# Fitting a minibinder to an NTF2 family protein

How does a small protein grip a surface that mixes greasy side chains, exposed backbone and acidic loops? It must cover the nonpolar patches without stripping water from polar groups and leaving them unpaired. Our target is a nuclear transport factor 2 (NTF2) family protein from Chitinophagaceae.

Target: MSNQPNEARIEQDLNELIQYLVGFCADLIEKYGEFFPVGAYLDVSGGLVPLGVYEGNEQPESAAVIAQYQKVFGKLVAQGSATAWAIAWDARVTGENYPEGTDAVVLDTWHGLAKRQVQYTFPYHLEEGIATFPDNWWGVYTDEENIQ

Starting binder, 88 residues: MRRGLLRIYRDEDGNLHIKIRAVDDDGEEYESDIDLRGYPGLKRRVRQYLEMLAYLDPDFDPDDLIFYFPVEDFDEDNPNPPVIFPRQ

Predicted complex (target, then binder):
């Protein structure tokens, strides 16, 4: 299943979702300083489809919104309607270059040709209304155990 | 085939509404029109979604949106259809 053509297609598709969602999240961060989690998928024609979800709670926690996106995307995948999806949210995270923590846009991603899911983390700084994203983002497998 | 229509629109005073019309397997119609002034959290969710669409397509018209629910969309634990805003 995994080969160079699949890897290129997976990268292209996920990059399209990531660039869209991170770009939109950056605008929201600059405009409002906050946002509810956002999600989008690629349909069978490769078209990018933004989704809005509502779980019935006026003041939801981000985890509840993320869970609703996961439920909806699971159905779309099972129906053969989505070939890839991503969910983006705002979080404070730690990582190799950020042992004391950083604000970040975090994305869960899924692609139908990929063997494993990847979570991406894009650190940012908000200064004087400008969100700056350094090039030191990273990805981790979401189902990965400690290898060491 | 069962279909639901969800519209996000502004009334004559500019207030956001969600209008849903759907038909279930038994032929029963569901119709509601929600004035978002009464639901400030949902209003923020809808506004963010409209901005998300405008970010993707600068020609987007936020005044009249129609969404289709997939066949058998209704959540058994929530008798109202889930509010899902796919682009048509």
């Amino acid at each position: 299943m995994s080969n160079q053509p699949n890897e290129a297609r997976i990268e292209q598709d996920l990059n399209e979702l990531i660039q869209y969602l991170v770009g939109f999240c950056a605008d929201l961060i600059e405009k409002y300083g906050e946002f509810f989690p956002v999600g989008a998928y690629l349909d069978v024609s490769g078209g990018l489809v933004p989704l809005g979800v509502y779980e019935g709670n006026e003041q939801p926690e981000s985890a509840a919104v993320i869970a609703q996106y996961q439920k909806v995307f699971g159905k779309l995948v099972a129906q053969g309607s989505a070939t890839a999806w991503a969910i983006a949210w705002d979080a404070r995270v730690t990582g190799e270059n950020y042992p004391e923590g950083t604000d970040a846009v975090v994305l869960d991603t899924w692609h139908g040709l990929a063997k494993r899911q990847v979570q991406y983390t894009f650190p940012y700084h908000l200064e004087e209304g400008i969100a700056t994203f350094p090039d030191n983002w990273w990805g981790v497998y979401t189902d990965e155990e400690n290898i060491q | 085939m069962r279909r639901g229509l969800l519209r996000i629109y502004r009334d004559e005073d500019g207030n956001l509404h969600i209008k849903i019309r759907a038909v279930d397997d038994d032929g029963e119609e569901y119709e509601s029109d929600i004035d978002l002034r009464g639901y400030p959290g949902l209003k923020r969710r809808v506004r963010q979604y409209l901005e998300m669409l405008a970010y993707l397509d600068p020609d987007f018209d936020p005044d009249d949106l129609i969404f289709y629910f997939p066949v058998e969309d209704f959540d058994e634990d929530n008798p109202n259809p889930p509010v899902i805003f796919p682009r048509q």

Every structure and every effect on binding here is a computed prediction, not a measurement. Each step mutates the parent sequence, meaning the best binder so far.

## Step 1

Problem: On the binder's first helix, Leu42 touches target Tyr54 and Glu58, and Met52 lies against target Tyr20, Phe24, Val38 and Pro50. Strand residue Val71 has no steady contact. Where does p.Leu42Tyr + p.Met52Val + p.Val71Gln rank?

Solution: Far below the parent sequence in predicted binding, with no reliable placement. Valine may be too short for methionine's hollow.

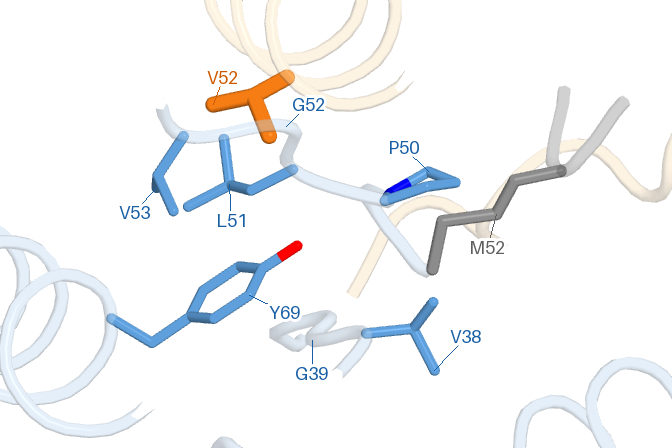
The p.Met52Val variant laid onto the parent's pose (old side chain gray, new orange), with target Val38, Gly39 and Pro50 in blue. Each close-up shows one of several predicted models, with close polar atoms joined by dashes; a bond that most other predictions lack is treated as absent in the text.

## Step 2

Problem: Binder loop residue Tyr39 touches target Glu58, helical Leu56 meets target Tyr20, Leu48 and Pro50, and strand residue Phe85 grazes target Leu51. Does p.Tyr39Phe + p.Leu56His + p.Phe85Ile change the grip?

Solution: Yes, the modelled grip weakens. His56 keeps leucine's neighbours and hydrogen-bonds to the backbone of target Leu48, but burying a polar ring may cost more than that bond repays.

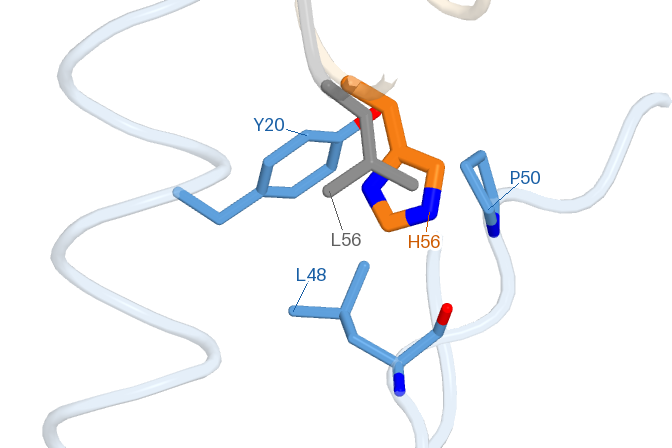
The p.Leu56His mutation beside target Tyr20, Leu48 and Pro50.

## Step 3

Problem: In the binder helix, Gln48 touches target Phe24, Leu28, Phe36 and Val38, while Tyr49 and Leu53 meet target Pro50, the tyrosine bonding to its backbone. Is p.Gln48Val + p.Tyr49Val + p.Leu53Trp likely to hurt?

Solution: No, predicted binding is about the same, and the parent sequence stays. Both valines reach less, but Trp53 covers target Val49 and bonds to the Pro50 backbone, perhaps compensating.

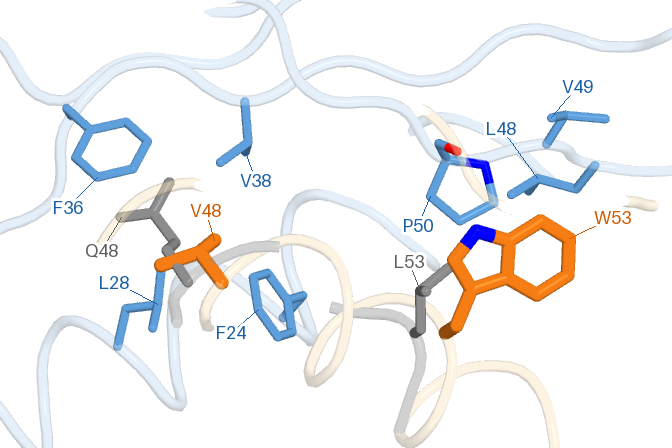
The p.Gln48Val + p.Leu53Trp pair with target Phe24, Phe36, Val49 and Pro50.

## Step 4

Problem: Binder Gln48, Glu51 and Met52 all touch target Phe24, and Glu51 hydrogen-bonds to target Tyr32. Does p.Gln48Trp + p.Glu51Trp + p.Met52Ile gain or lose affinity?

Solution: It loses predicted affinity heavily, and no dependable complex forms. Two indoles and a branched side chain may crowd this patch.

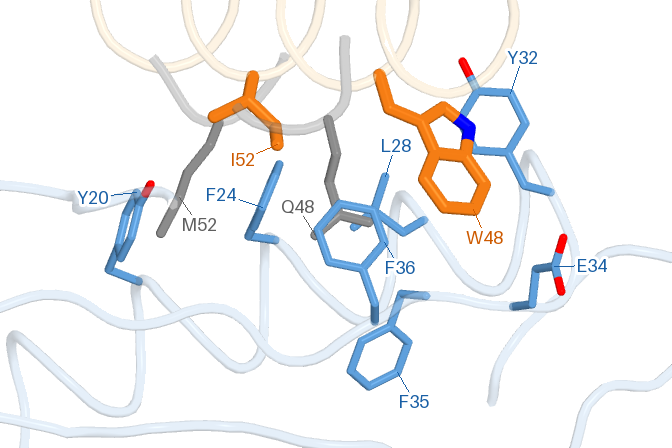
The p.Gln48Trp + p.Met52Ile pair with target Tyr20, Phe24 and Phe36.

## Step 5

Problem: Binder Glu51, Met52 and Leu56 together cover target Tyr32, Phe24 and Tyr20. Can p.Glu51Trp + p.Met52Phe + p.Leu56Tyr out-bind the parent sequence?

Solution: No, it is predicted to fall far short, its position uncertain. An aromatic surface may have no room for three more aromatic side chains.

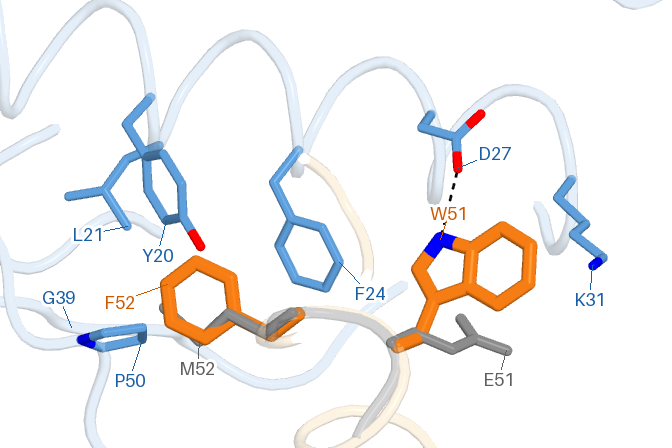
The p.Glu51Trp + p.Met52Phe pair with target Tyr20, Phe24 and Lys31.

## Step 6

Problem: Binder Arg47, also helical, has no steady partner, while Glu51 bonds to target Tyr32 and Leu56 rests on target Leu48. Where does p.Arg47Leu + p.Glu51Leu + p.Leu56Trp rank?

Solution: Far below the parent sequence, by prediction. Binder Leu51 and Trp56 keep the old neighbours, but the hydrogen bond disappears. That loss or tryptophan's bulk could be responsible.

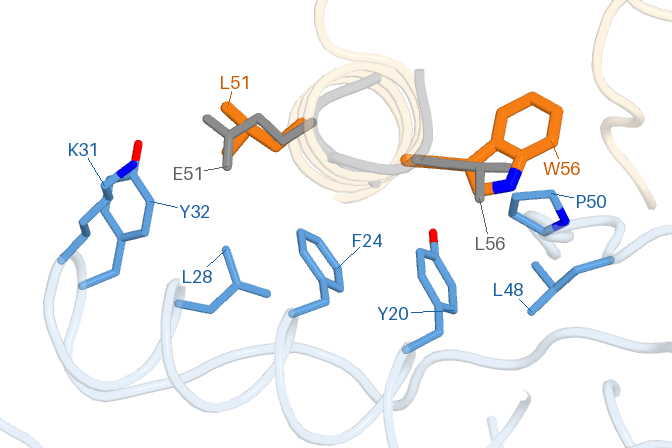
The p.Glu51Leu + p.Leu56Trp pair with target Tyr20, Tyr32 and Leu48.

## Step 7

Problem: Binder Gly41, early in the helix, bonds through its backbone to target Glu58. Loop residue Pro81 has no steady contact, and strand residue Pro82 brushes target Gln68. Does p.Gly41Thr + p.Pro81Thr + p.Pro82Met hold on differently?

Solution: Yes, its modelled hold is far better, and it becomes the parent sequence. Thr41 adds hydrogen bonds to target Glu58 and touches target Phe36 and Pro60. Thr81 reaches target Glu55, and Met82 pairs backbone to backbone with target Tyr54. Proline lacks an amide hydrogen, so removing it plausibly permits strand pairing, though no mutation is tested alone.

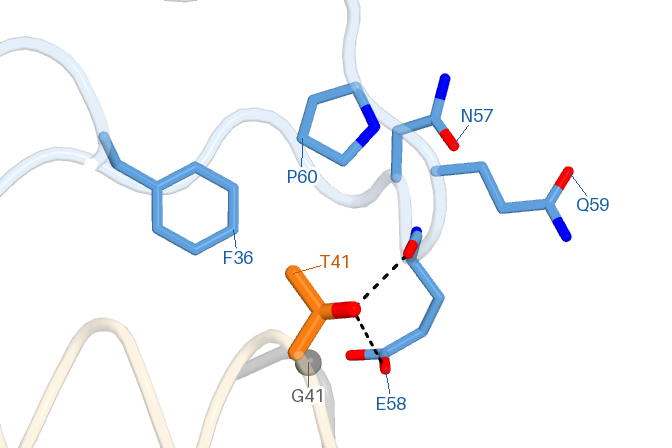
The p.Gly41Thr mutation with target Phe36, Glu58 and Pro60.

## Step 8

Problem: The binder's helical Arg45 forms a salt bridge with target Glu55 and bonds to the backbone of target Val53. Binder Gln48 and Met52 share target Phe24. Should p.Arg45Val + p.Gln48Tyr + p.Met52Val hurt?

Solution: Yes, the predicted harm is severe, leaving no convincing arrangement. Valine cannot replace arginine's charge and probably lacks methionine's reach.

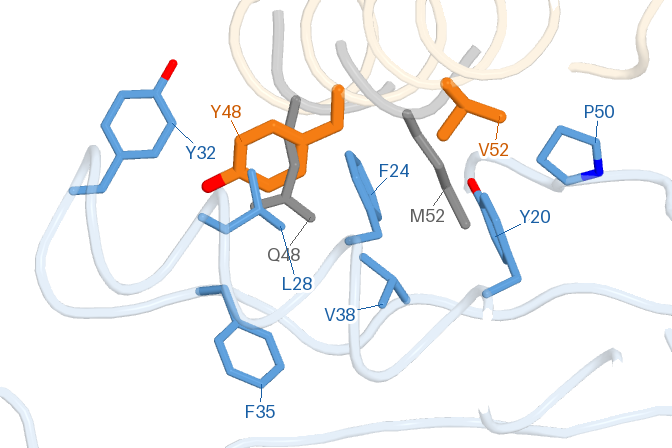
The p.Gln48Tyr + p.Met52Val pair with target Phe24, Leu28 and Val38.

## Step 9

Problem: On the binder helix, Arg44 pairs with target Glu34, and Glu51 now with target Lys31. Strand residue Val83 touches target Val53 and Val72. Does p.Arg44His + p.Glu51Gln + p.Val83Asp gain or lose affinity?

Solution: Computed affinity drops sharply. Both salt bridges vanish, and Asp83 retains only target Val72. Lost charge pairs and a carboxylate against nonpolar surface may each contribute.

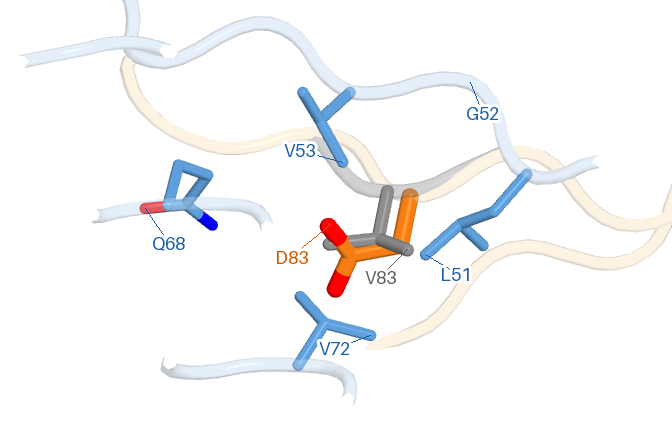
The p.Val83Asp mutation with target Leu51, Val53 and Val72.

## Step 10

Problem: Binder Gln48 bonds to the backbone of target Phe36, loop residue Pro86 rests on target Val49 and Pro50, and strand residue Asp73 lacks steady contact. Can p.Gln48Lys + p.Asp73Ser + p.Pro86Glu out-bind the parent sequence?

Solution: No, it falls far short in the prediction and finds no settled position. Two new charges near nonpolar patches are a plausible cause.

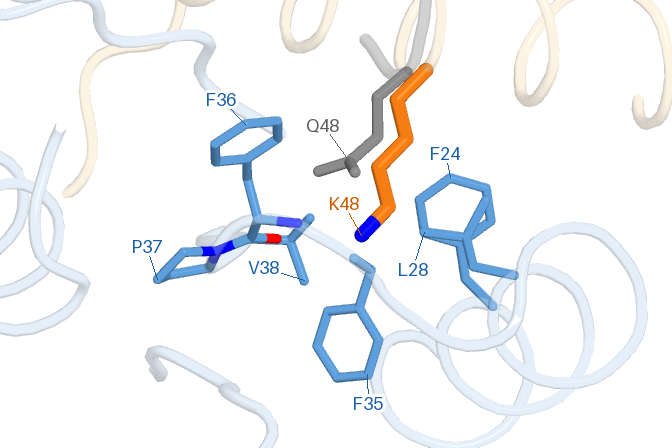
The p.Gln48Lys variant laid onto the parent's pose, with target Phe24, Leu28 and Phe36.

## Step 11

Problem: Binder Leu56 touches target Tyr20, Leu48 and Pro50, and Val83 meets target Val53 and Val72. Strand residue Glu72 has no steady partner. Where does p.Leu56Met + p.Glu72Asp + p.Val83Ile rank?

Solution: Far below the parent sequence in computed binding. Met56 keeps the same neighbours and Ile83 loses target Val53, which hardly explains so large a fall.

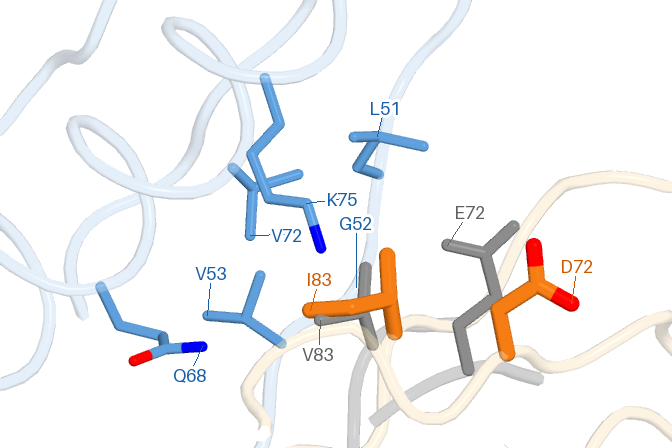
The p.Glu72Asp + p.Val83Ile pair with target Val53, Val72 and Lys75.

## Step 12

Problem: The binder's helical Tyr55 lies across target Tyr20, Gly23 and Phe24, Phe85 touches target Leu51, and Glu72 remains unengaged. Does p.Tyr55Phe + p.Glu72Ala + p.Phe85Arg alter the hold?

Solution: Yes, the predicted hold is much weaker. Phe55 and Arg85 keep those neighbours, but binder Thr41 and Gln48 lose their packing against target Phe36, suggesting that the helix shifts.

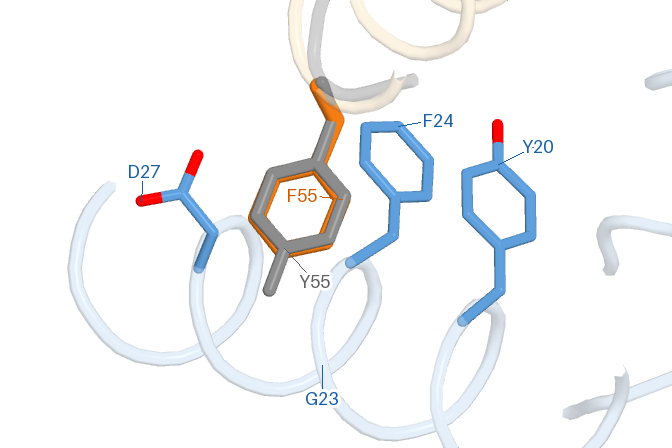
The p.Tyr55Phe mutation with target Tyr20, Gly23, Phe24 and Asp27.

## Step 13

Problem: Binder Leu42 leans on target Tyr54, Glu51 pairs with target Lys31, and loop residue Asn78 skims target Glu55. Is p.Leu42Arg + p.Glu51Lys + p.Asn78Tyr likely to hurt?

Solution: Yes, it is expected to hurt greatly, and the binder cannot be placed reliably. Lys51 may repel target Lys31, and arginine may replace leucine's packing poorly.

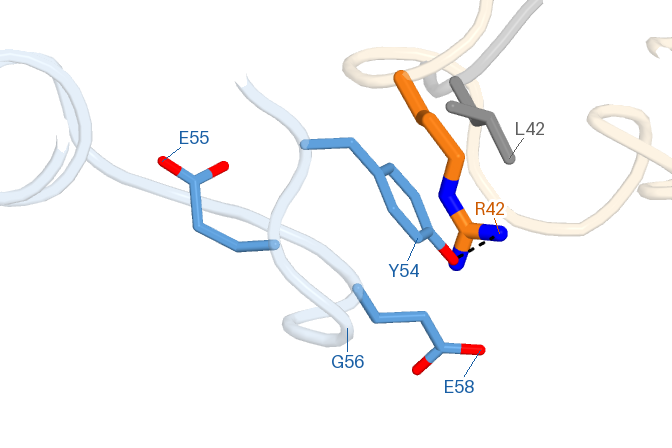
The p.Leu42Arg mutation with target Tyr54, Glu55 and Glu58.

## Step 14

Problem: Binder Arg44 pairs with target Glu34, while Gln48 and Leu56 touch target Phe36 and Tyr20 respectively. Does p.Arg44Tyr + p.Gln48Arg + p.Leu56Phe gain or lose affinity?

Solution: It loses much of its predicted affinity, and the complex is ill-defined. A missing salt bridge and added bulk are likely contributors.

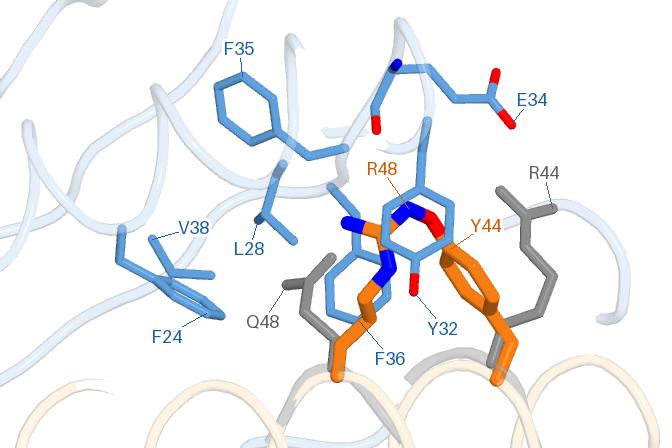
The p.Arg44Tyr + p.Gln48Arg pair with target Phe24, Glu34 and Phe36.

## Step 15

Problem: Binder Tyr39 touches target Glu58, Tyr49 runs along target Pro50 to Gly52, and Met82 pairs with target Tyr54. Can p.Tyr39Arg + p.Tyr49Val + p.Met82His out-bind the parent sequence?

Solution: No, it is computed to fall far short, with no trustworthy placement. Binder Val49 is tolerated alongside Trp53 in step 3, so it may need that support, or the other mutations do the damage.

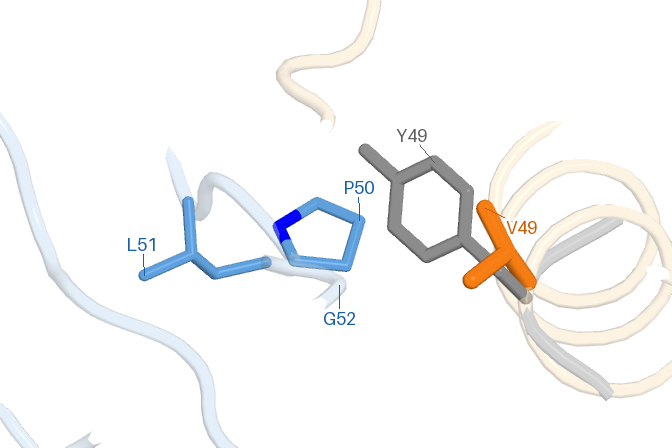
The p.Tyr49Val mutation with target Pro50, Leu51 and Gly52.

## Step 16

Problem: Binder Tyr49 bonds to the backbone of target Pro50, which Leu53 also touches. Loop residue Phe74 has no steady contact. Where does p.Tyr49Phe + p.Leu53Ile + p.Phe74Ala rank?

Solution: Above the parent sequence in predicted binding, so all three are kept. Phe49 gives up the hydrogen bond but still covers target Leu51 and Gly52. Ile53 makes only glancing contact, as does Ala74 near target Lys71 and Lys75. The smaller alanine may let the binder approach that target helix, although its effect is not isolated.

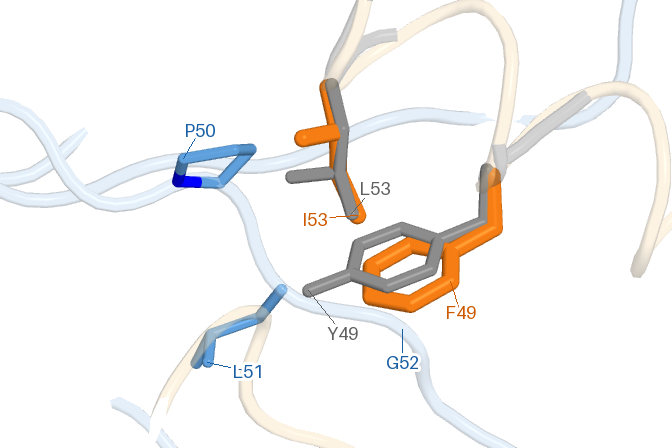
The p.Tyr49Phe + p.Leu53Ile pair with target Pro50, Leu51 and Gly52.

## What this target wants

The best design carries p.Gly41Thr + p.Tyr49Phe + p.Leu53Ile + p.Phe74Ala + p.Pro81Thr + p.Pro82Met and is predicted to bind far better than the start.

Final binder: MRRGLLRIYRDEDGNLHIKIRAVDDDGEEYESDIDLRGYPTLKRRVRQFLEMIAYLDPDFDPDDLIFYFPVEDADEDNPNTMVIFPRQ

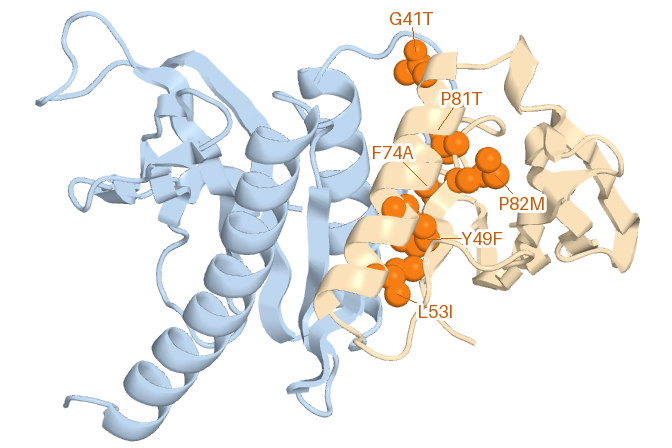
The final complex, target pale blue and binder pale orange, with side chains that differ from the start as orange spheres.

The predictions favor a binder helix with a nonpolar face: flexible Met52, aromatic Tyr55 and aliphatic Leu56 around target Tyr20, and Phe49 over target Leu51. Polar binder residues border it, with Thr41 bonding to target Glu58, Arg44 and Arg45 to target Glu34 and Glu55, Gln48 to the backbone of target Phe36, and Glu51 to target Tyr32.

They also favor a binder strand whose Met82 and Ile84 pair with the backbone of target Tyr54 and Gly52, while nonpolar Val83 and Phe85 cover target Leu51.

Because the mutations come in threes, the warnings are inferences. In the binder, avoid rings at position 56, bulky or positive residues at 48, charges on the strand's nonpolar face, broken salt bridges, and replacing Met52.